Client: How does a small helical binder grip a surface where acidic side chains and exposed backbone surround a modest hydrophobic patch? That is the problem at this site on a bacterial rhodanese-like domain-containing protein.

The target sequence is: MAETISRQELQEAISAGDVIVVETLRAEHFQQGHLPGAIHIQYEAIADRAGELLPDKDAQIVTYCSNTACRNCEIAANQLAAMGYTNVRKYAEGKQDWEEAGLPLEVPAAVKEATR

The starting 73-residue minibinder is: GPSEEEKRRVRRYIREQMRIQLRRFFRENGLDPLYLNRVRNRANIELARVPFEEALEFYRNLEERLRRALLPQ

This is the structural model for those sequences.
């Protein structure tokens, strides 16, 4: 039942600094490339890690995974909502849609340099 | 002292001010806005860890920490 966000709206929100983007896949997928600025929380780890990694329960949060067949982002979004997060949406088309649109992915080495 | 509700409102205000400052900082220093979210999220996590009485000082020191972390020298 999580609301969705389109690719275009998500791009705008990322560039404006208005959203926190969460990749819900396994670490190996995240390390191969993720949406710019995304943080990694596997959907199974949401209950354990969200309080630490997502301290603002009113922030705009977008969960995503591989593509429309993947349910990880829906599960993660529903769990965040149950935990009191008030502005959670999913990017249902996922990483595949982002790549097919020709948009850049971020890799951990570049991310580590930028956050030092 | 302030109520817990007032404290939450002040922290939210500080987070919004930090977001504005980060956006300006990125623009003024030619940093790629695609990575603004990561820097913002880190700052929010760090802010949540300081006592309320120190939250304003955390914000006042933000630009200096950003320069040290994100700019050459």
């Amino acid at each position: 039942m999580a609301e969705t966000i389109s690719r275009q709206e998500l791009q705008e929100a990322i560039s404006a600094g208005d959203v926190i983007v969460v990749e819900t896949l396994r670490a190996e997928h995240f390390q191969q490339g993720h949406l710019p600025g995304a943080i990694h929380i596997q959907y199974e780890a949401i209950a354990d890690r969200a309080g630490e990694l997502l301290p603002d329960k009113d922030a705009q949060i977008v969960t995503y995974c591989s593509n429309t067949a993947c349910r990880n982002c829906e599960i993660a979004a529903n769990q965040l909502a149950a935990m009191g997060y008030t502005n959670v949406r999913k990017y249902a088309e996922g990483k595949q849609d982002w790549e097919e649109a020709g948009l850049p992915l971020e890799v951990p080495a570049a991310v580590k340099e930028a956050t030092r | 002292g302030p109520s817990e509700e007032e404290k939450r409102r002040v922290r939210r205000y500080i987070r919004e001010q930090m977001r504005i400052q980060l956006r300006r900082f990125f623009r003024e220093n030619g940093l790629d806005p695609l990575y603004l979210n990561r820097v913002r999220n880190r700052a929010n996590i760090e802010l949540a860890r300081v006592p309320f009485e120190e939250a304003l000082e955390f914000y006042r020191n933000l630009e200096e920490r950003l320069r040290r972390a994100l700019l050459p020298q």

Consultant: The structures and binding effects here are all computed, so experiments could tell a different story. At the start, the binder's first helix offers arginines to target Asp18, Asp56 and Asp58, while its second lies across target Val19, Ile20, Pro36, Leu53 and Pro55. Each step is built on and compared with the best design so far, called the reference.

Client: What comes of Leu34→His, Leu36→Ile and Asn41→Ile, all in the binder's second helix?

Consultant: They are predicted to weaken binding greatly, so the starting design remains the reference. The original residues rest against target Pro36, Gly17 and Ile20, respectively. The variant cannot be placed reliably on the target, and no single replacement can be blamed.

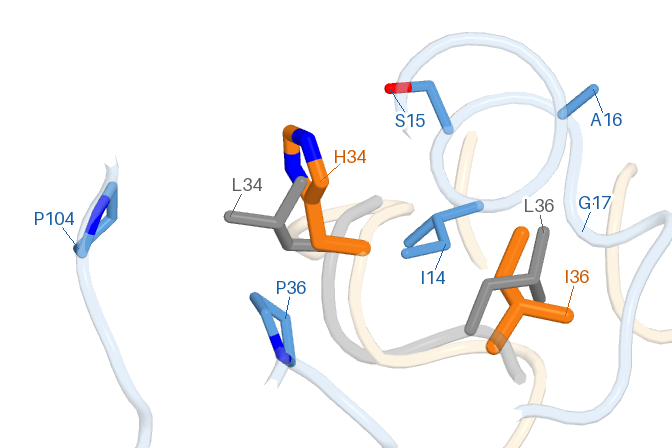
Binder Leu34→His and Leu36→Ile are shown near target Ile14, Gly17 and Pro36, with old side chains gray, new ones orange and target residues blue. Only one of the repeated predictions is pictured each time, with dashes for its possible hydrogen bonds; a bond that most other predictions lack is treated as absent in the text.

Client: And Pro2→Leu, near the binder's amino terminus?

Consultant: Predicted binding is essentially unchanged, and the replacement is not kept. Neither side chain makes a lasting contact with the target from this loop.

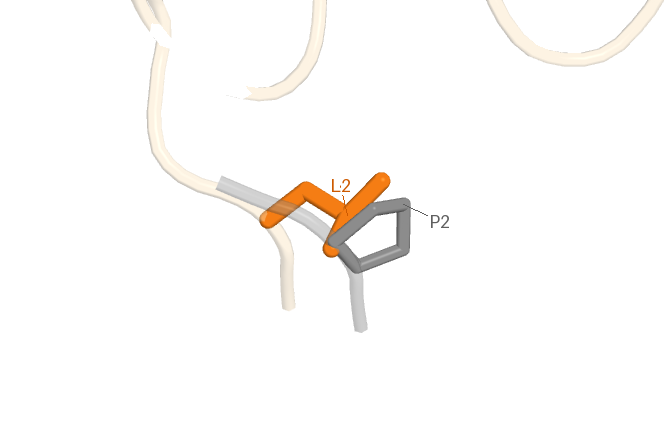
Binder Pro2→Leu is shown, with no target residue near enough to draw.

Client: What about Leu34→Phe and Asn37→Thr, with Ala69→Glu in the third helix?

Consultant: A large loss of binding is predicted, and the reference stands. In the reference, binder Leu34 meets target Pro36, Asn37 hydrogen-bonds to the backbone of target Val19, and Ala69 only grazes target Arg116. Threonine might fail to reproduce that hydrogen bond, but without a dependable bound structure the cause stays open.

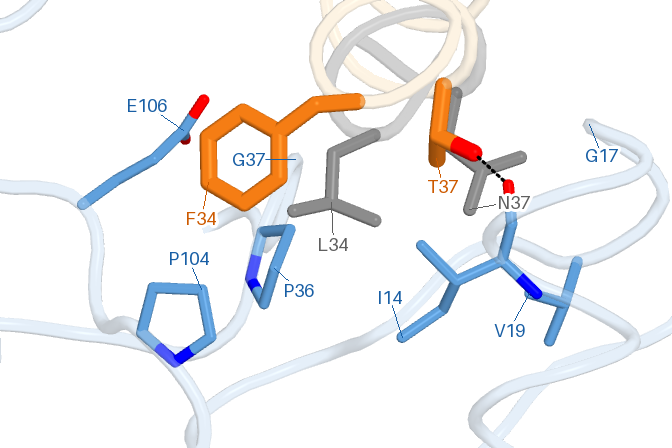
Binder Asn37→Thr and Leu34→Phe appear with target Gly17, Val19 and Pro36.

Client: How do Leu36→Val, Arg38→Asn and Asn41→Leu fare?

Consultant: They are predicted to weaken binding sharply and are dropped. In the reference, binder Arg38 forms a salt bridge with target Glu106 and lies against Gly37, Val111 and Thr115. A short, neutral asparagine cannot supply that charge pairing. However, the residues facing target Gly17 and Ile20 change too, and the variant's placement is too uncertain to separate these effects.

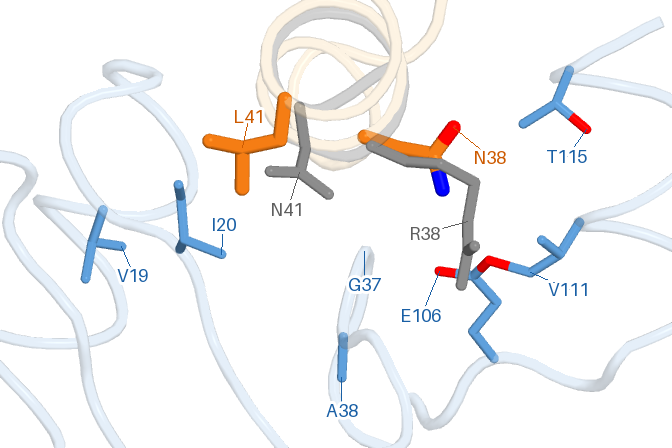
Binder Arg38→Asn and Asn41→Leu are overlaid on the reference pose beside target Ile20, Gly37 and Glu106.

Client: What happens with Leu34→His, Arg38→Ile and Arg49→Lys?

Consultant: Binding is predicted to stay about level, so the reference is unchanged. Binder His34 keeps the contact with target Pro36 and adds a hydrogen bond to Glu106. Binder Ile38 still touches target Gly37 but has no salt bridge to Glu106, and Lys49 gives up the one to target Glu52. Binder Tyr35 and Ala48 lose contacts as well. Gains and losses may be cancelling.

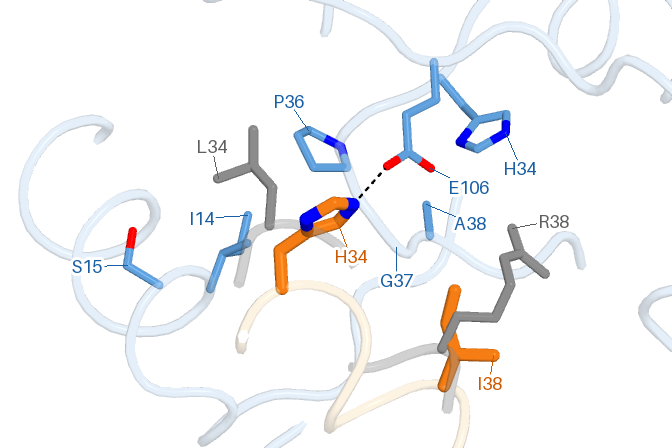
Binder Leu34→His and Arg38→Ile are shown with target Pro36, Gly37 and Glu106.

Client: Where do Arg15→Ala, Arg23→His and Ile45→Gly lead?

Consultant: These are predicted to weaken binding greatly, and none is kept. They remove the first-helix arginines paired with target Asp56 and Asp18, along with the second-helix isoleucine covering target Leu53 and Pro55. No reliable complex emerges, so lost charge pairing and lost hydrophobic contact are both possible causes.

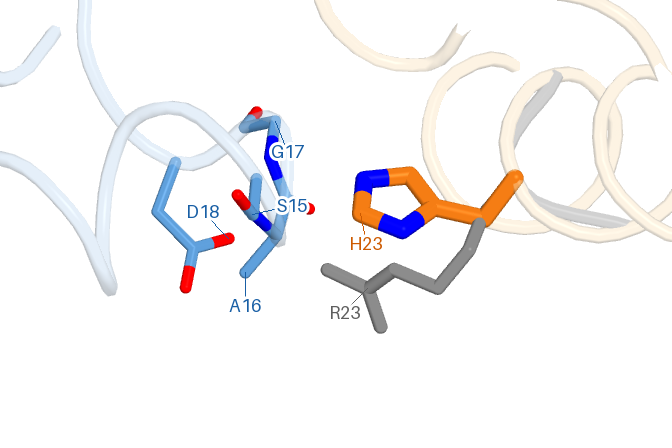
Binder Arg23→His is overlaid on the reference pose near target Ala16, Gly17 and Asp18.

Client: And Leu34→His alone?

Consultant: This is predicted to strengthen binding greatly, and it becomes the reference. Where leucine touches only target Pro36, histidine also meets Ile14 and hydrogen-bonds to Ser15. A flat ring with polar nitrogens plausibly suits a spot that mixes hydrophobic and polar groups. Along the same helix, binder Asn37 gains contact with target Ile20 and Arg38 with target Ile39. The gain comes despite binder Arg19 losing its salt bridge to target Asp18 and Ala48 leaving target Pro55. In the earlier combinations, the accompanying replacements probably mask this benefit.

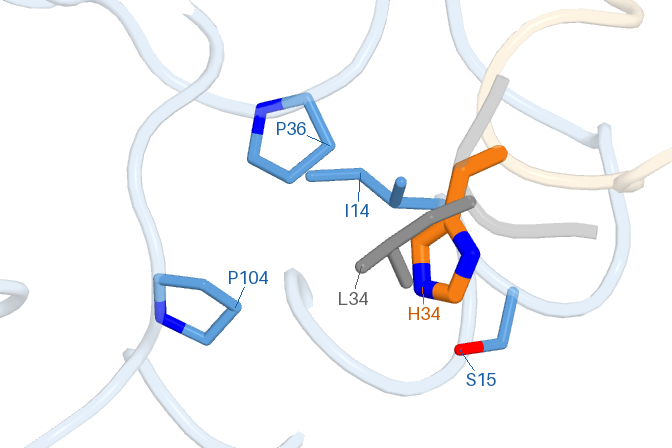
Binder Leu34→His is shown beside target Ile14, Ser15 and Pro36.

Client: What does Asp32→Pro do, in the loop before the second helix?

Consultant: It is predicted to weaken binding severely and is rejected. Neither residue holds onto the target, yet binder Asn37 loses target Ile20, and Arg38 loses target Gly37 and its hydrogen bond to the Ala38 backbone. Binder Asn44 gains contact with target Pro55. Proline's constrained backbone may alter how the following helix is seated.

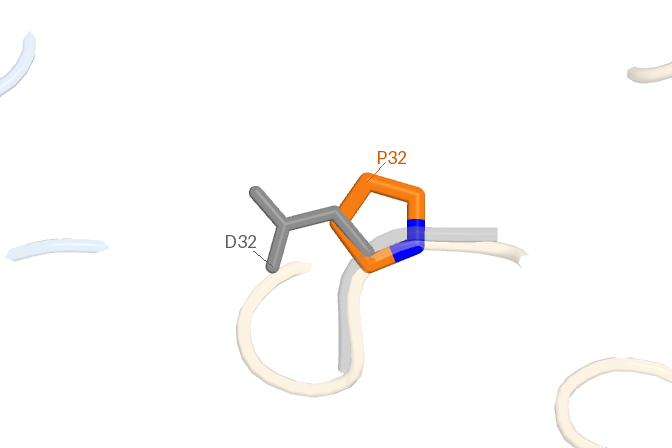
Binder Asp32→Pro is shown, with no target residue within drawing range.

Client: How about Arg40→Tyr, in the second helix?

Consultant: Weaker binding is predicted, so arginine stays. In this reference it only brushes target Gly17, Asp18 and Val19, whereas tyrosine hydrogen-bonds to target Asp56. The contacts alone do not explain the loss, though a positive charge near these aspartates may be worth more than the new bond.

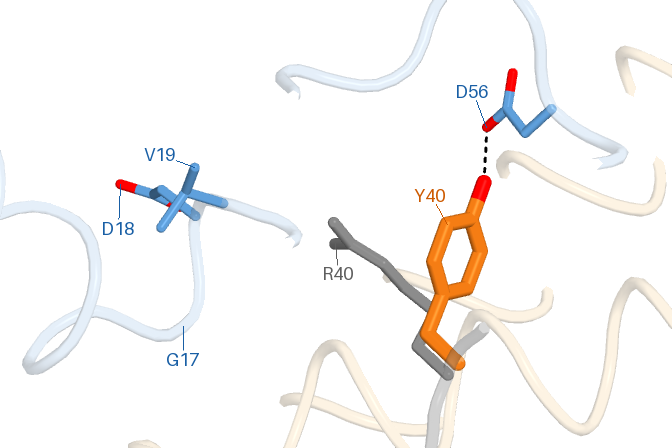
Binder Arg40→Tyr appears with target Gly17, Asp18, Val19 and Asp56.

Client: Suppose Arg40→Tyr comes with Gln17→Glu and Asn29→His in the first helix?

Consultant: That set is predicted to weaken binding greatly and is discarded. Binder Tyr40 again bonds to target Asp56, while Arg19 reaches the target Gly17 backbone and Asn44 meets target Pro55. Binder positions 17 and 29 have no persistent target contact before or after. Added negative charge could be unfavorable near this acidic site, but that effect is not isolated.

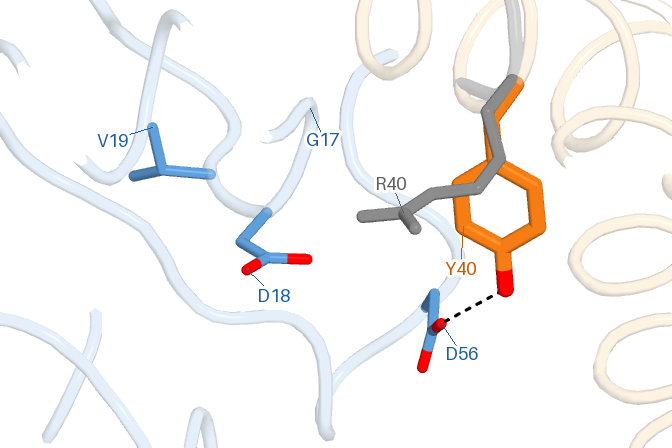
Binder Arg40→Tyr from this combination is shown near target Gly17, Asp18 and Asp56.

Client: And Arg9→Ala with Asp32→Pro and Arg40→Tyr?

Consultant: Predicted binding falls steeply, leaving the reference in place. Binder Tyr40 both touches and hydrogen-bonds to target Asp56, but Arg12 loses its salt bridge to target Asp58 and Leu36 leaves target Gly17. Position 9, in the first helix, has no regular target partner either way. The other replacements are each unfavorable alone, so alanine's share is unknown.

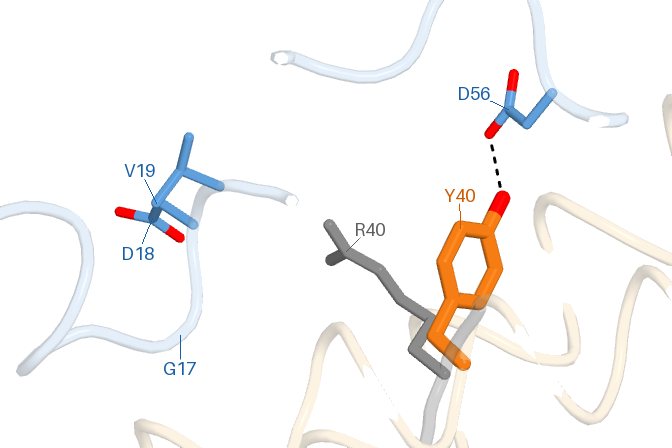
Binder Arg40→Tyr in this variant is drawn with target Asp18, Val19 and Asp56.

Client: What follows from Arg19→Lys, Leu36→Ile and Asn37→Gly?

Consultant: Together they are predicted to strengthen binding, and all three join binder His34 in the reference. Binder Lys19 only skims target Gly17 and Asp18, and Ile36 preserves the contact with Gly17. Binder Gly37 gives up asparagine's hydrogen bonds to the target backbone at Gly17 and Val19, while binder Tyr35 gains contact with target Pro36 and Gly37. Removing a side chain may let the helix settle more favorably, but the credit belongs to the set.

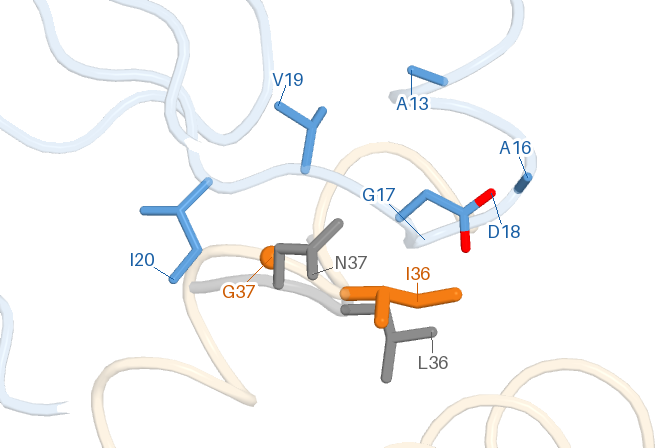
Binder Asn37→Gly and Leu36→Ile are shown beside target Gly17, Val19 and Ile20.

Client: What about His34→Arg, Asn41→Phe and Asn44→Glu along the second helix?

Consultant: They are predicted to weaken binding substantially, and none is adopted. Binder Arg34 retains the contacts with target Ile14 and Pro36. Phe41 reaches target Ile39, Leu53 and Leu54, but sacrifices asparagine's contact with Ile20 and hydrogen bond to the Leu53 backbone. Binder Glu44 and Glu16 both sit near target Asp56, and Ile45 loses target Pro55. Charge repulsion and the missing hydrogen bond are plausible contributors.

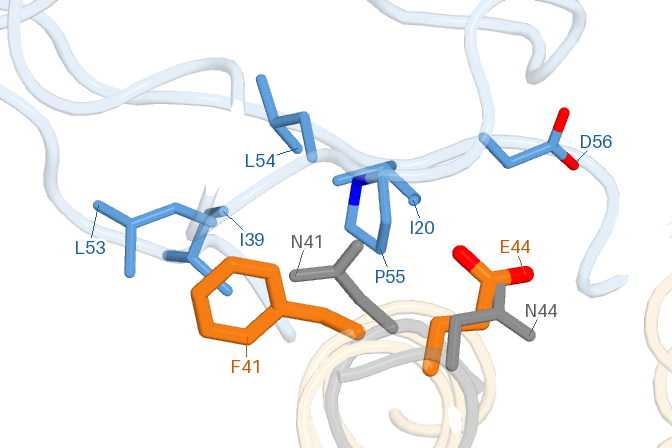
Binder Asn41→Phe and Asn44→Glu appear with target Ile39, Leu53, Pro55 and Asp56.

Client: What is the effect of Arg12→Asn in the first helix?

Consultant: Much weaker binding is predicted, so Arg12 remains. It makes only marginal contact with target Asp58 in this reference, and asparagine makes no consistent contact. That small difference hardly accounts for the result, although longer-range attraction to the acidic surface may matter.

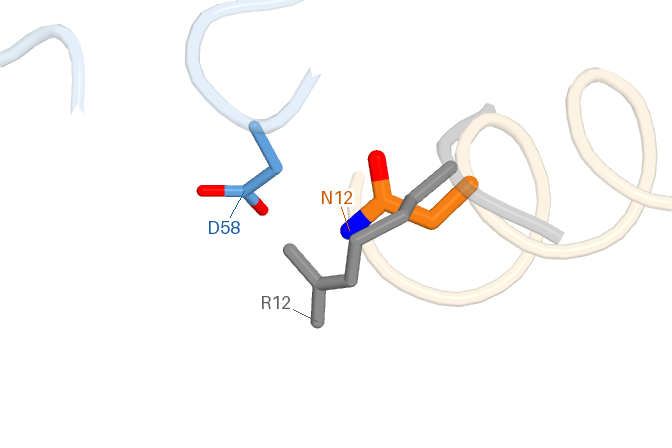
Binder Arg12→Asn is shown with target Asp58.

Client: And Asn41→Arg by itself?

Consultant: It is predicted to weaken binding drastically and is set aside. Asparagine fits against target Ile20 while bonding to the Leu53 backbone, and the arginine variant has no trustworthy placement. Isoleucine, leucine and phenylalanine here also belong to unfavorable sets, which suggests a need for a compact polar side chain, though only arginine is examined alone.

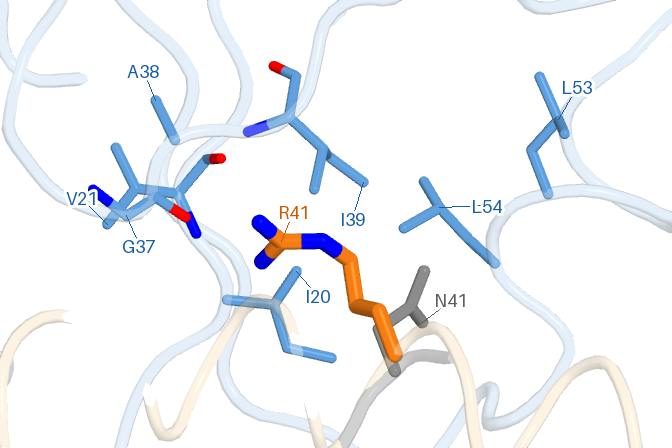
Binder Asn41→Arg is superimposed on the reference pose among target Ile20, Ile39 and Leu53.

Client: How does Asn44→Ile turn out?

Consultant: A large drop in binding is predicted, and Asn44 stays. It lies at the fringe of target Pro55 and Asp56, and the variant yields no convincing complex, so contacts offer little explanation. A branched hydrophobic side chain may be poorly suited to this partly polar edge.

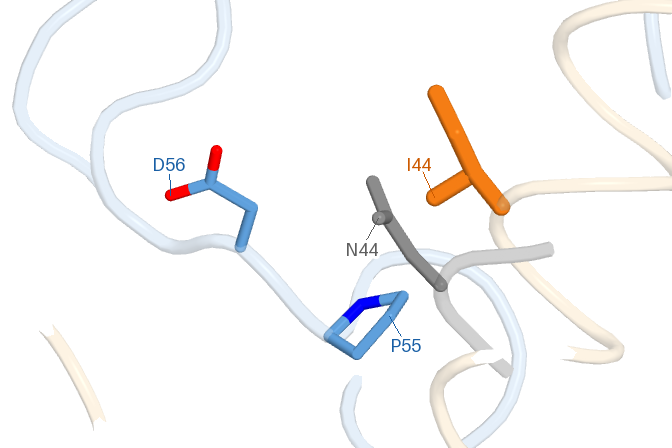
Binder Asn44→Ile is shown next to target Pro55 and Asp56.

Client: What about Arg23→Tyr, Arg38→His and Arg49→Leu?

Consultant: These are predicted to weaken binding greatly, and the reference holds. The arginines form salt bridges with target Asp18, Glu106 and Glu52, respectively. Binder Arg38 also hydrogen-bonds to the target's own His34 and its Ala38 backbone. Losing so much charge pairing is a reasonable explanation, but the variant's binding geometry is unresolved.

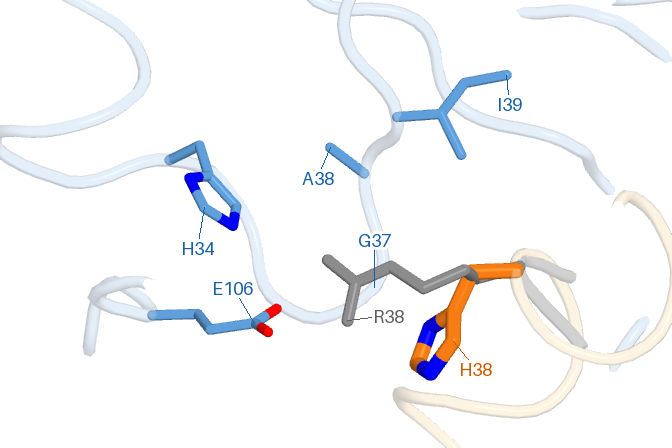
Binder Arg38→His is overlaid on the reference pose near target His34, Ala38, Ile39 and Glu106.

Client: Which design comes out best?

Consultant: The best carries Arg19→Lys, Leu34→His, Leu36→Ile and Asn37→Gly. It has a confidently modelled interface and is predicted to bind far better than the start.

Its sequence is: GPSEEEKRRVRRYIREQMKIQLRRFFRENGLDPHYIGRVRNRANIELARVPFEEALEFYRNLEERLRRALLPQ

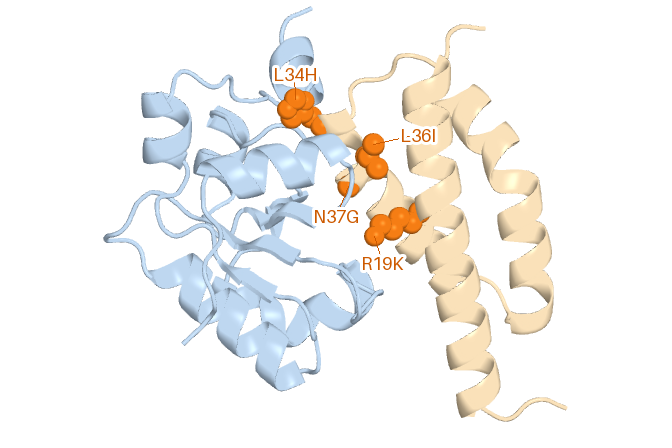
The whole final complex shows the target in pale blue and the binder in pale orange, with side chains that differ from the start as orange spheres.

Client: What does this target want from a binder?

Consultant: The predictions favor a second helix that combines hydrophobic contact with hydrogen bonds to the target backbone. Histidine at binder position 34, against target Ile14 and Pro36, is the clearest gain. Compact, polar Asn41 suits target Ile20 and the Leu53 backbone, aromatic Tyr35 covers target Pro36 and Gly37, and hydrophobic Ile45 covers target Leu53 and Pro55. Binder Lys19, Ile36 and Gly37 are favored as a group.

Around that core, they favor positive charge, with binder Arg15, Arg23, Arg38 and Arg49 facing target Asp56, Asp18, Glu106 and Glu52, although none is examined singly. They also favor keeping binder Arg12, Arg40 and Asn44, however light their contacts look. They disfavor proline at binder position 32, bulky or hydrophobic side chains at 41, isoleucine at 44 and, more tentatively, negative charge near target Asp56.